The target is a bacterial EthD domain-containing protein.

Target sequence: MIKISYIMRRLPELSREEFQAYWSEKHPQAVPADAFQTLGVKRYVQVLPLDTAARDLVIGPRTGLVESFDGVAELWVESEEALLRDWSDEKAKEYLKIFFEDEKNFIDWTRSTILVSKENVVMA

Starting minibinder: SKKELRRAMMERFLRGIQRLVDSGHYQSAFLLVFLYLSASDATREDKIEFGRRALEIVKNSPEDFRKKVAEEIKKKVNQ

Computed backbone of the complex, before any changes:
């Protein structure tokens, strides 16, 4: 399995609440229900940051941490080869175009990042 | 600035296309060609420059791939 972690910061004109609402309610409506299957996504998780006393406790004495992110999209695909496959399927290609364009409505690309990673499970 | 961000986007795509072509992943390289040329924030002038530079990158690639890239450029620049 390969994990894609899209670590996002919101557009400056949005509140965090507006960002998370768009992501949960509007963004999924941009594509048909078969989009994840068509793109080879095996698992999709929306990670919603908490800004509570629990966060303060976990941070502890660490200083100089970068500004908080507003969400993490975690997606799993079968392999790197699945990412490097033939994308000439018109449906898959068009779905990626739609996601790419819709991200401009809520994600600040200049302050976000993407990791393409393998997982090393240390404790299950 | 928006102009600098558009330039940075073009350079990132071209670098990715070069890496995929160098490793023989032509169909994945085509995906990047398609996505850049479909981007709403790329101007027509940006797409023309991108097209010229993409054709240079793929010039020694298999003929069927080179033709596919050339056709996508023609389609999207003439829209």
């Amino acid at each position: 399995m390969i994990k894609i972690s899209y670590i996002m910061r919101r557009l400056p004109e949005l509140s965090r609440e507006e960002f998370q609402a768009y992501w949960s309610e509007k963004h999924p409506q941009a594509v048909p229900a078969d989009a994840f299957q068509t793109l080879g996504v095996k698992r999709y998780v929306q990670v919603l940051p908490l800004d509570t006393a629990a966060r303060d406790l976990v941070i502890g004495p660490r200083t100089g941490l970068v500004e908080s992110f507003d969400g993490v999209a975690e997606l799993w695909v079968e392999s790197e080869e699945a990412l490097l496959r033939d994308w000439s399927d018109e449906k898959a290609k068009e779905y990626l175009k739609i996601f790419f364009e819709d991200e401009k409505n809520f994600i600040d690309w200049t302050r976000s990042t993407i990791l393409v990673s393998k997982e090393n499970v240390v404790m299950a | 600035s928006k102009k600098e961000l558009r330039r940075a986007m073009m350079e990132r795509f071209l670098r990715g296309i070069q890496r995929l072509v160098d490793s023989g992943h032509y169909q994945s390289a085509f995906l990047l060609v398609f996505l850049y040329l479909s981007a709403s924030d790329a101007t027509r002038e940006d797409k023309i420059e991108f097209g010229r530079r993409a054709l240079e990158i793929v010039k020694n690639s298999p003929e069927d791939f080179r033709k596919k890239v050339a056709e996508e450029i023609k389609k999207k620049v003439n829209q």

Nothing here is measured in the laboratory: both the structures and the effect of each mutation are computed predictions.

## Variant 1: F30V+L35G+A39L

With F30V+L35G+A39L, the binder scores below the starting design. In the starting design, binder F30 grazes target K93, L35 on helix 2 rests against target L96 and K97, and A39 in the following loop meets target F100. The variant cannot be placed reliably on the target. Losing the leucine side chain at 35 may contribute, but the three effects cannot be separated.

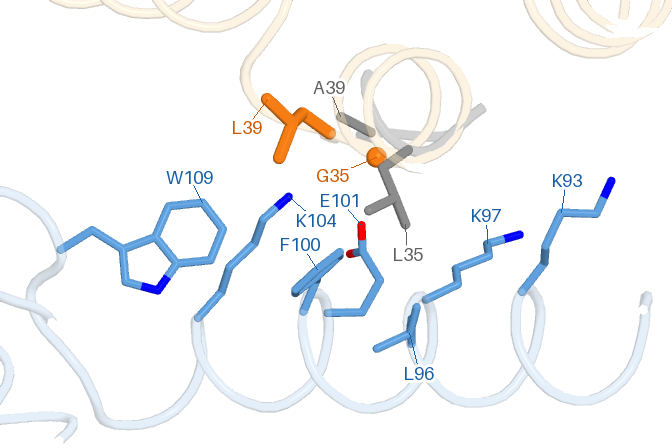
L35G and A39L near target L96, K97 and F100, with old side chains in gray, new ones in orange and target residues in blue. Each close-up shows one of several predicted models, with close polar atoms joined by dashes; only those that persist from model to model count as bonds in the text.

## Variant 2: A39D

A39D makes the modelled interaction stronger. The aspartate keeps alanine's contact with target F100 and adds a salt bridge to target K104. It also lies near the negatively charged target E101, but the attraction to the lysine appears to outweigh that repulsion. This variant becomes the current lead.

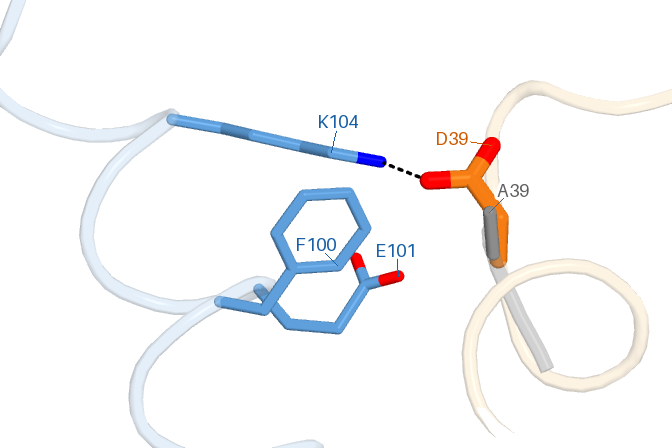
A39D with target F100, E101 and K104.

## Variant 3: D39L

The D39L variant scores below the current lead. Leucine lies against target F100 and E101 but cannot form the salt bridge to K104. Elsewhere, binder F34 loses contact with target K97, and binder D41 comes close to the like charge of target E101. Nonpolar contact seems a poor substitute for the charge pair, and D39 stays.

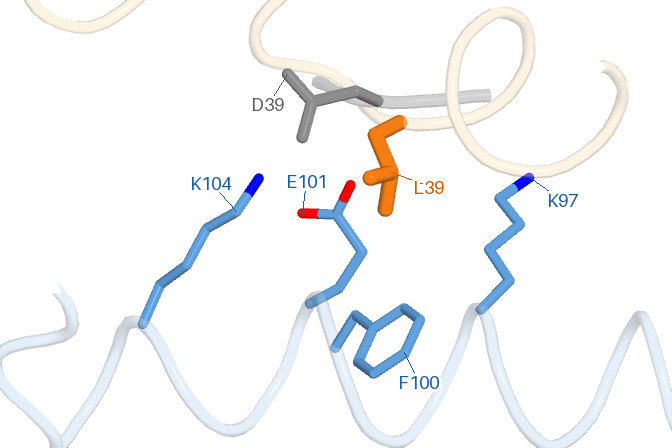
D39L with target K97, F100, E101 and K104.

## Variant 4: A8R

A8R leaves the modelled interaction essentially unchanged. Neither alanine nor arginine at this helix 1 position makes a lasting contact with the target, so the added charge has no evident partner. The mutation is not kept.

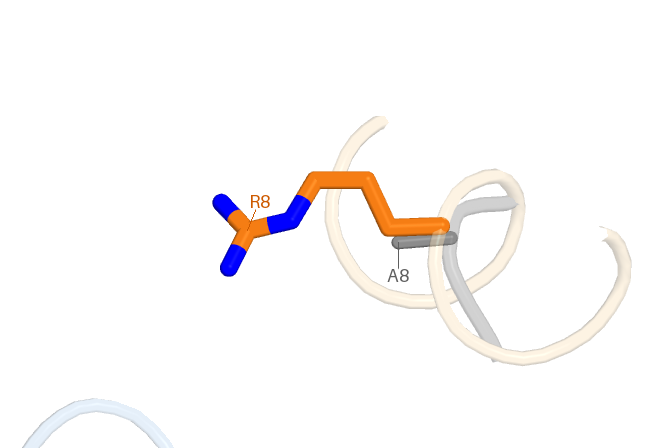
A8R, with no target residue near enough to be drawn.

## Variant 5: F13L+F34R+S40K

Under F13L+F34R+S40K, the modelled interaction becomes much weaker. In the current lead, binder F13 touches target F100, F34 lies against target K93 and K97, and S40 hydrogen-bonds to target E101 and K104. No dependable binding geometry emerges for the variant. Both new positive charges replace residues that face target lysines, so repulsion is plausible, although no single mutation can be blamed.

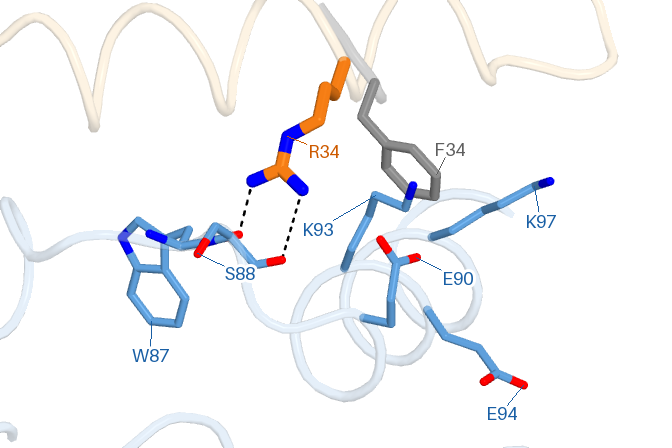
F34R near target E90, K93, E94 and K97.

## Variant 6: L31N+S38D+D39L

L31N+S38D+D39L scores far below the current lead, and its placement on the target is uncertain. The polar asparagine replaces a helix 2 leucine that sits against target W87, K93 and L96, while the aspartate replaces a serine touching target K97. D39L is already unfavorable alone, and the loss of hydrophobic packing at binder position 31 may add to its cost.

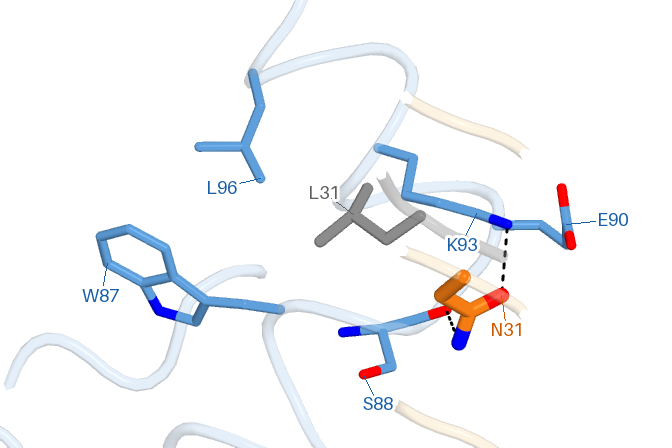
L31N near target W87, K93 and L96.

## Variant 7: Q27I

The modelled interaction weakens with Q27I. On binder helix 2, glutamine contacts target D86, whereas isoleucine contacts S88 in the same target loop. This polar stretch probably suits an amide better than a branched hydrocarbon, and Q27 is retained.

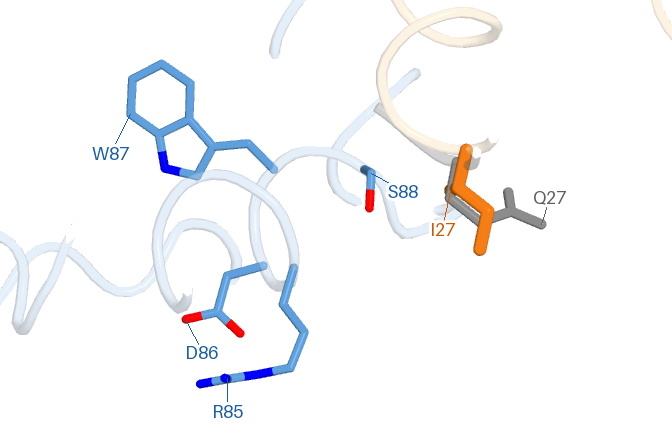
Q27I with target R85, D86, W87 and S88.

## Variant 8: L31K+S38G+D41P

Combining L31K+S38G+D41P gives a much weaker modelled interaction. Lysine puts a charge where binder L31 meets the nonpolar target W87 and L96, glycine removes the side chain at 38 beside target K97, and proline cannot reproduce the salt bridge from binder D41 to target K104. With no trustworthy model of this complex, each remains only a possible cause.

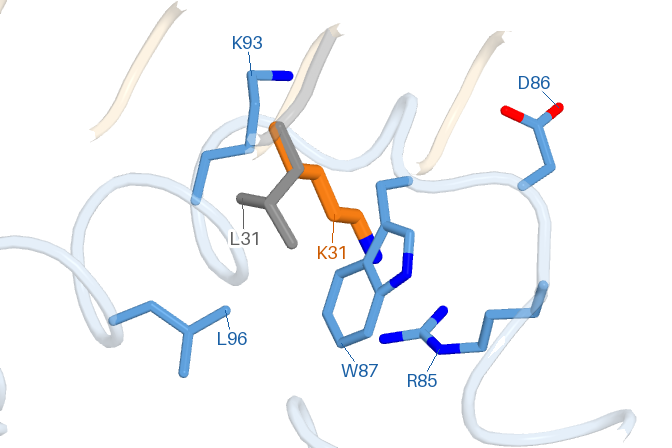
L31K near target W87, K93 and L96, with the variant laid onto the earlier design's pose.

## Variant 9: F34E

F34E scores below the current lead. The phenylalanine ring lies against both target K93 and K97. Glutamate keeps the K93 contact and forms a salt bridge there, but it gives up K97 and approaches the like charge of target E90. The ring's broad contact with the two lysines thus seems worth more than a charge pair next to an acidic residue, and F34 stays.

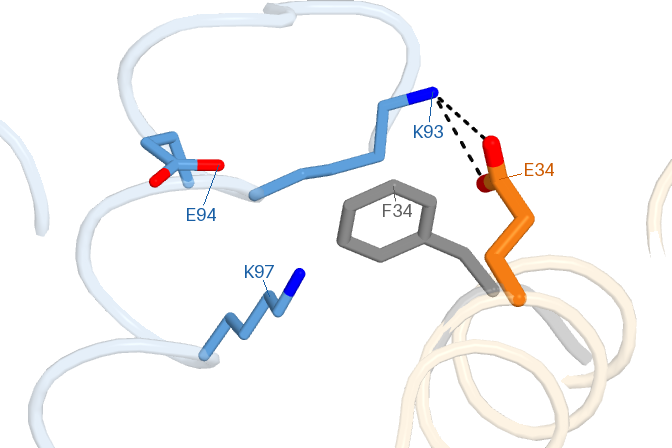
F34E with target K93, E94 and K97.

## Variant 10: F30D+L35E+D39W

For F30D+L35E+D39W, the modelled interaction is far weaker, and no reliable arrangement of the complex is found. Binder F30 has only a marginal contact with target K93 to lose. However, glutamate at 35 replaces a leucine beside the hydrophobic target L96, and tryptophan at 39 removes the charge that pairs with target K104. Either could be costly, but their shares are unknown.

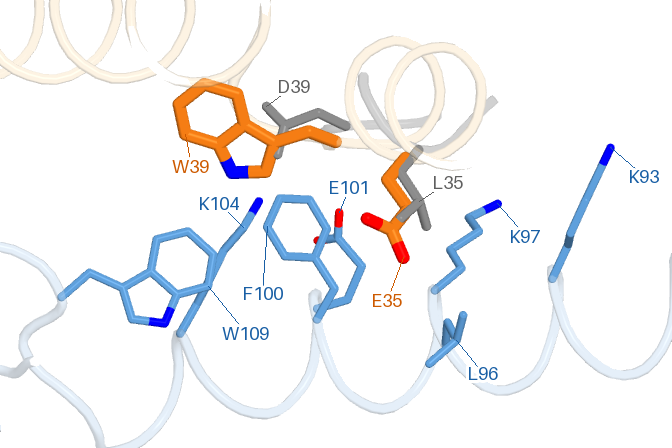
D39W and L35E near target L96, K97, F100 and K104.

## Variant 11: R19N+F30P+F34Y

R19N+F30P+F34Y scores far above the current lead. Tyrosine at binder position 34 preserves the ring's contacts with target K93 and K97, and its hydroxyl adds a hydrogen bond to target E94. Position 19 on helix 1 makes no persistent target contact before or after, and proline at 30 gives up a faint contact with target K93.

Nearby, binder Q27 gains a hydrogen bond to the backbone of target L84 and a contact with R85, binder S28 now packs against target L84, and binder L31 leaves target K93. Proline may adjust how the start of helix 2 sits, and the tyrosine's hydrogen bond is a plausible benefit, but neither is tested alone. All three mutations pass into the new lead.

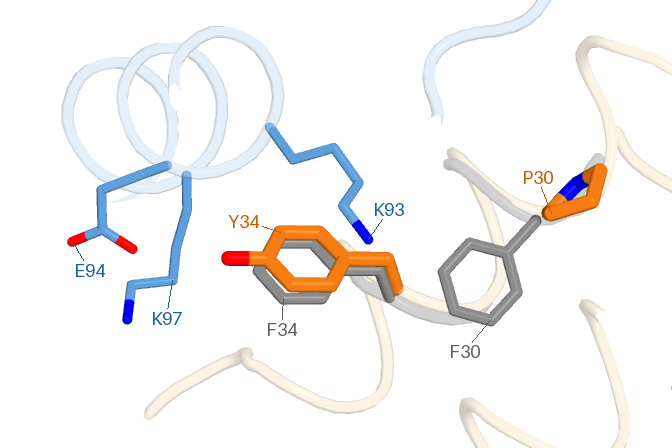
F34Y and F30P with target K93, E94 and K97.

## Variant 12: M9F+H25M+D39V

M9F+H25M+D39V weakens the modelled interaction sharply. Phenylalanine on binder helix 1 makes fuller contact with target W109 than methionine does, and the loop residue at 25 still meets target L84. Valine at 39, however, only brushes target E101 and K104, with no salt bridge. The binder also loses the Y34 hydrogen bond to target E94, an S40 hydrogen bond to target E101 and the L35 contact with target K97. These losses probably outweigh the added packing, and the current lead stands.

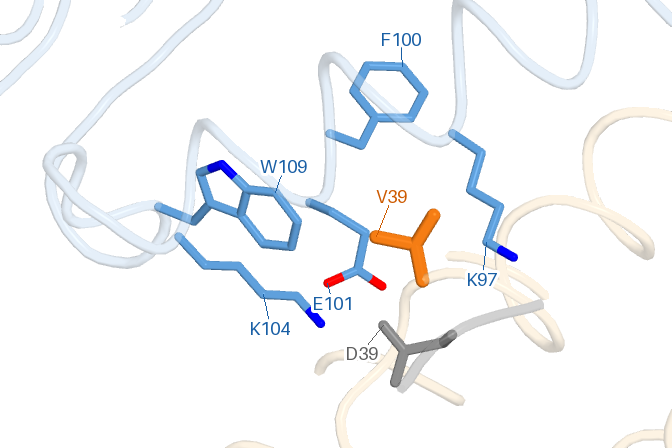
D39V near target F100, E101 and K104.

## Variant 13: L35W+D39N+D41W

The L35W+D39N+D41W variant falls far below the current lead. Tryptophan at binder position 35 keeps target L96 and K97 and also reaches F100, but the new residues at 39 and 41 hold no stable contact, so both salt bridges to target K104 vanish. Binder L31 shifts from target L96 to K93, Y34 loses its hydrogen bond to target E94, and S38 leaves target K97. The lost charges and the bulk at 35 may both contribute.

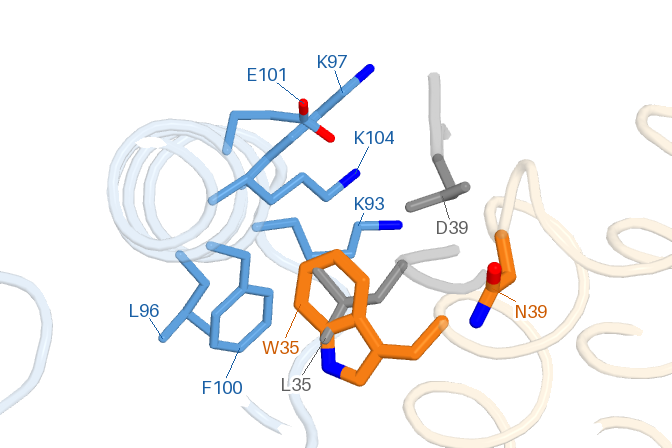
L35W and D39N near target L96, K97, F100 and K104.

## Variant 14: D41Y

With D41Y, the binder scores about level with the current lead. This loop position trades a salt bridge to target K104 for aromatic packing against K104 and W109. The exchange appears even, perhaps because binder D39 is still available to pair with the lysine. D41 is retained.

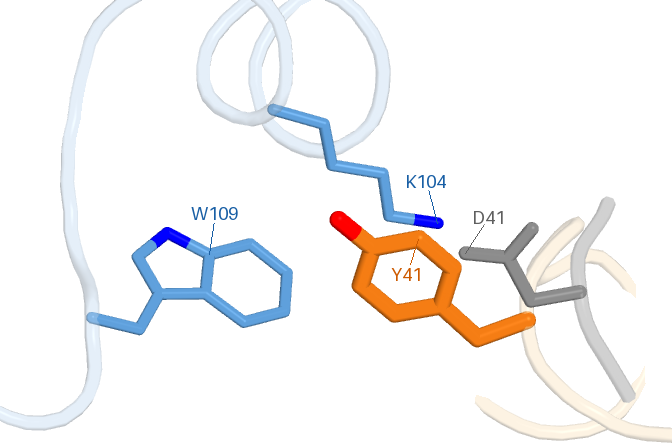
D41Y with target K104 and W109.

## Variant 15: L5I

L5I makes no appreciable difference to the modelled interaction. The leucine on binder helix 1 only skims target T110, and isoleucine has no consistent contact. So peripheral a position apparently contributes little, and the mutation is not carried forward.

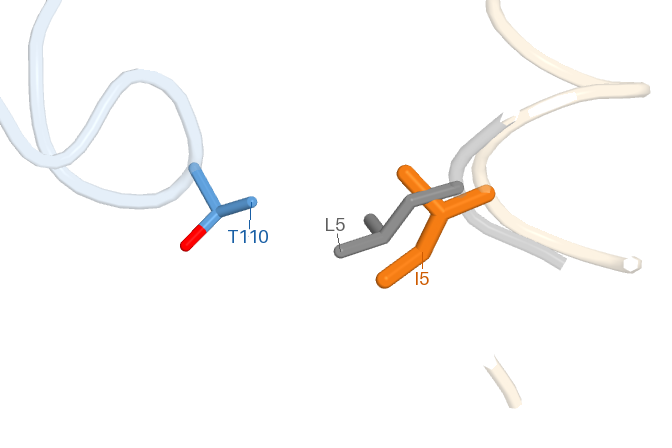
L5I with target T110.

## Variant 16: D39Y

After D39Y, the modelled interaction is weaker. Tyrosine spreads across target F100, E101, K104 and W109, but sacrifices the salt bridge to K104. As with leucine, wider packing does not appear to replace the negative charge at binder position 39, so aspartate remains.

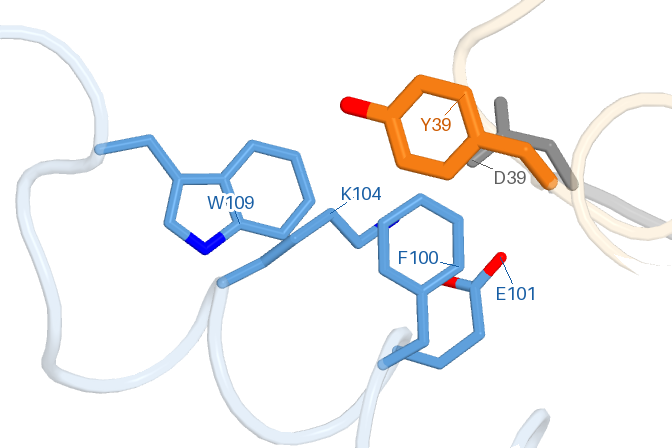
D39Y with target F100, E101, K104 and W109.

## What the predictions favor

The best design overall is variant 11, which carries R19N+F30P+F34Y+A39D. It scores far above the starting design, and its interface is predicted with confidence.

Final sequence: SKKELRRAMMERFLRGIQNLVDSGHYQSAPLLVYLYLSDSDATREDKIEFGRRALEIVKNSPEDFRKKVAEEIKKKVNQ

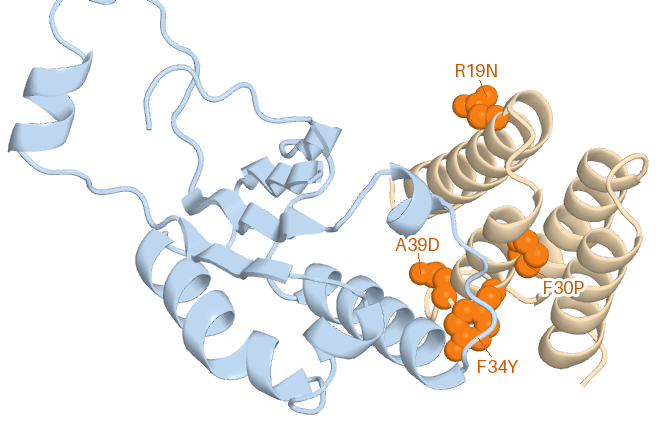
The final complex, with the target in pale blue, the binder in pale orange and the side chains that differ from the start as orange spheres.

The predictions favor a binder whose helix 2 and following loop carry the interface. Position 34 suits an aromatic ring against target K93 and K97, with tyrosine also reaching E94. The leucines at binder positions 31 and 35 cover target W87, L96 and K97 and appear worth keeping, although they are only replaced in combination with other mutations. Binder position 27 prefers glutamine to isoleucine beside target L84 to D86.

In the binder's loop, aspartate at 39 is favored for pairing with target K104, S40 hydrogen-bonds to target E101, and position 41 accepts aspartate or tyrosine. Untested supporting contacts come from binder helix 4, where K68 pairs with target D86 and E72 with target K93. The substitutions at binder positions 5 and 8 matter little. The predictions argue against trading the charge at 39 for bulk or the ring at 34 for glutamate and, more tentatively, against polar or charged residues at 31 and 35.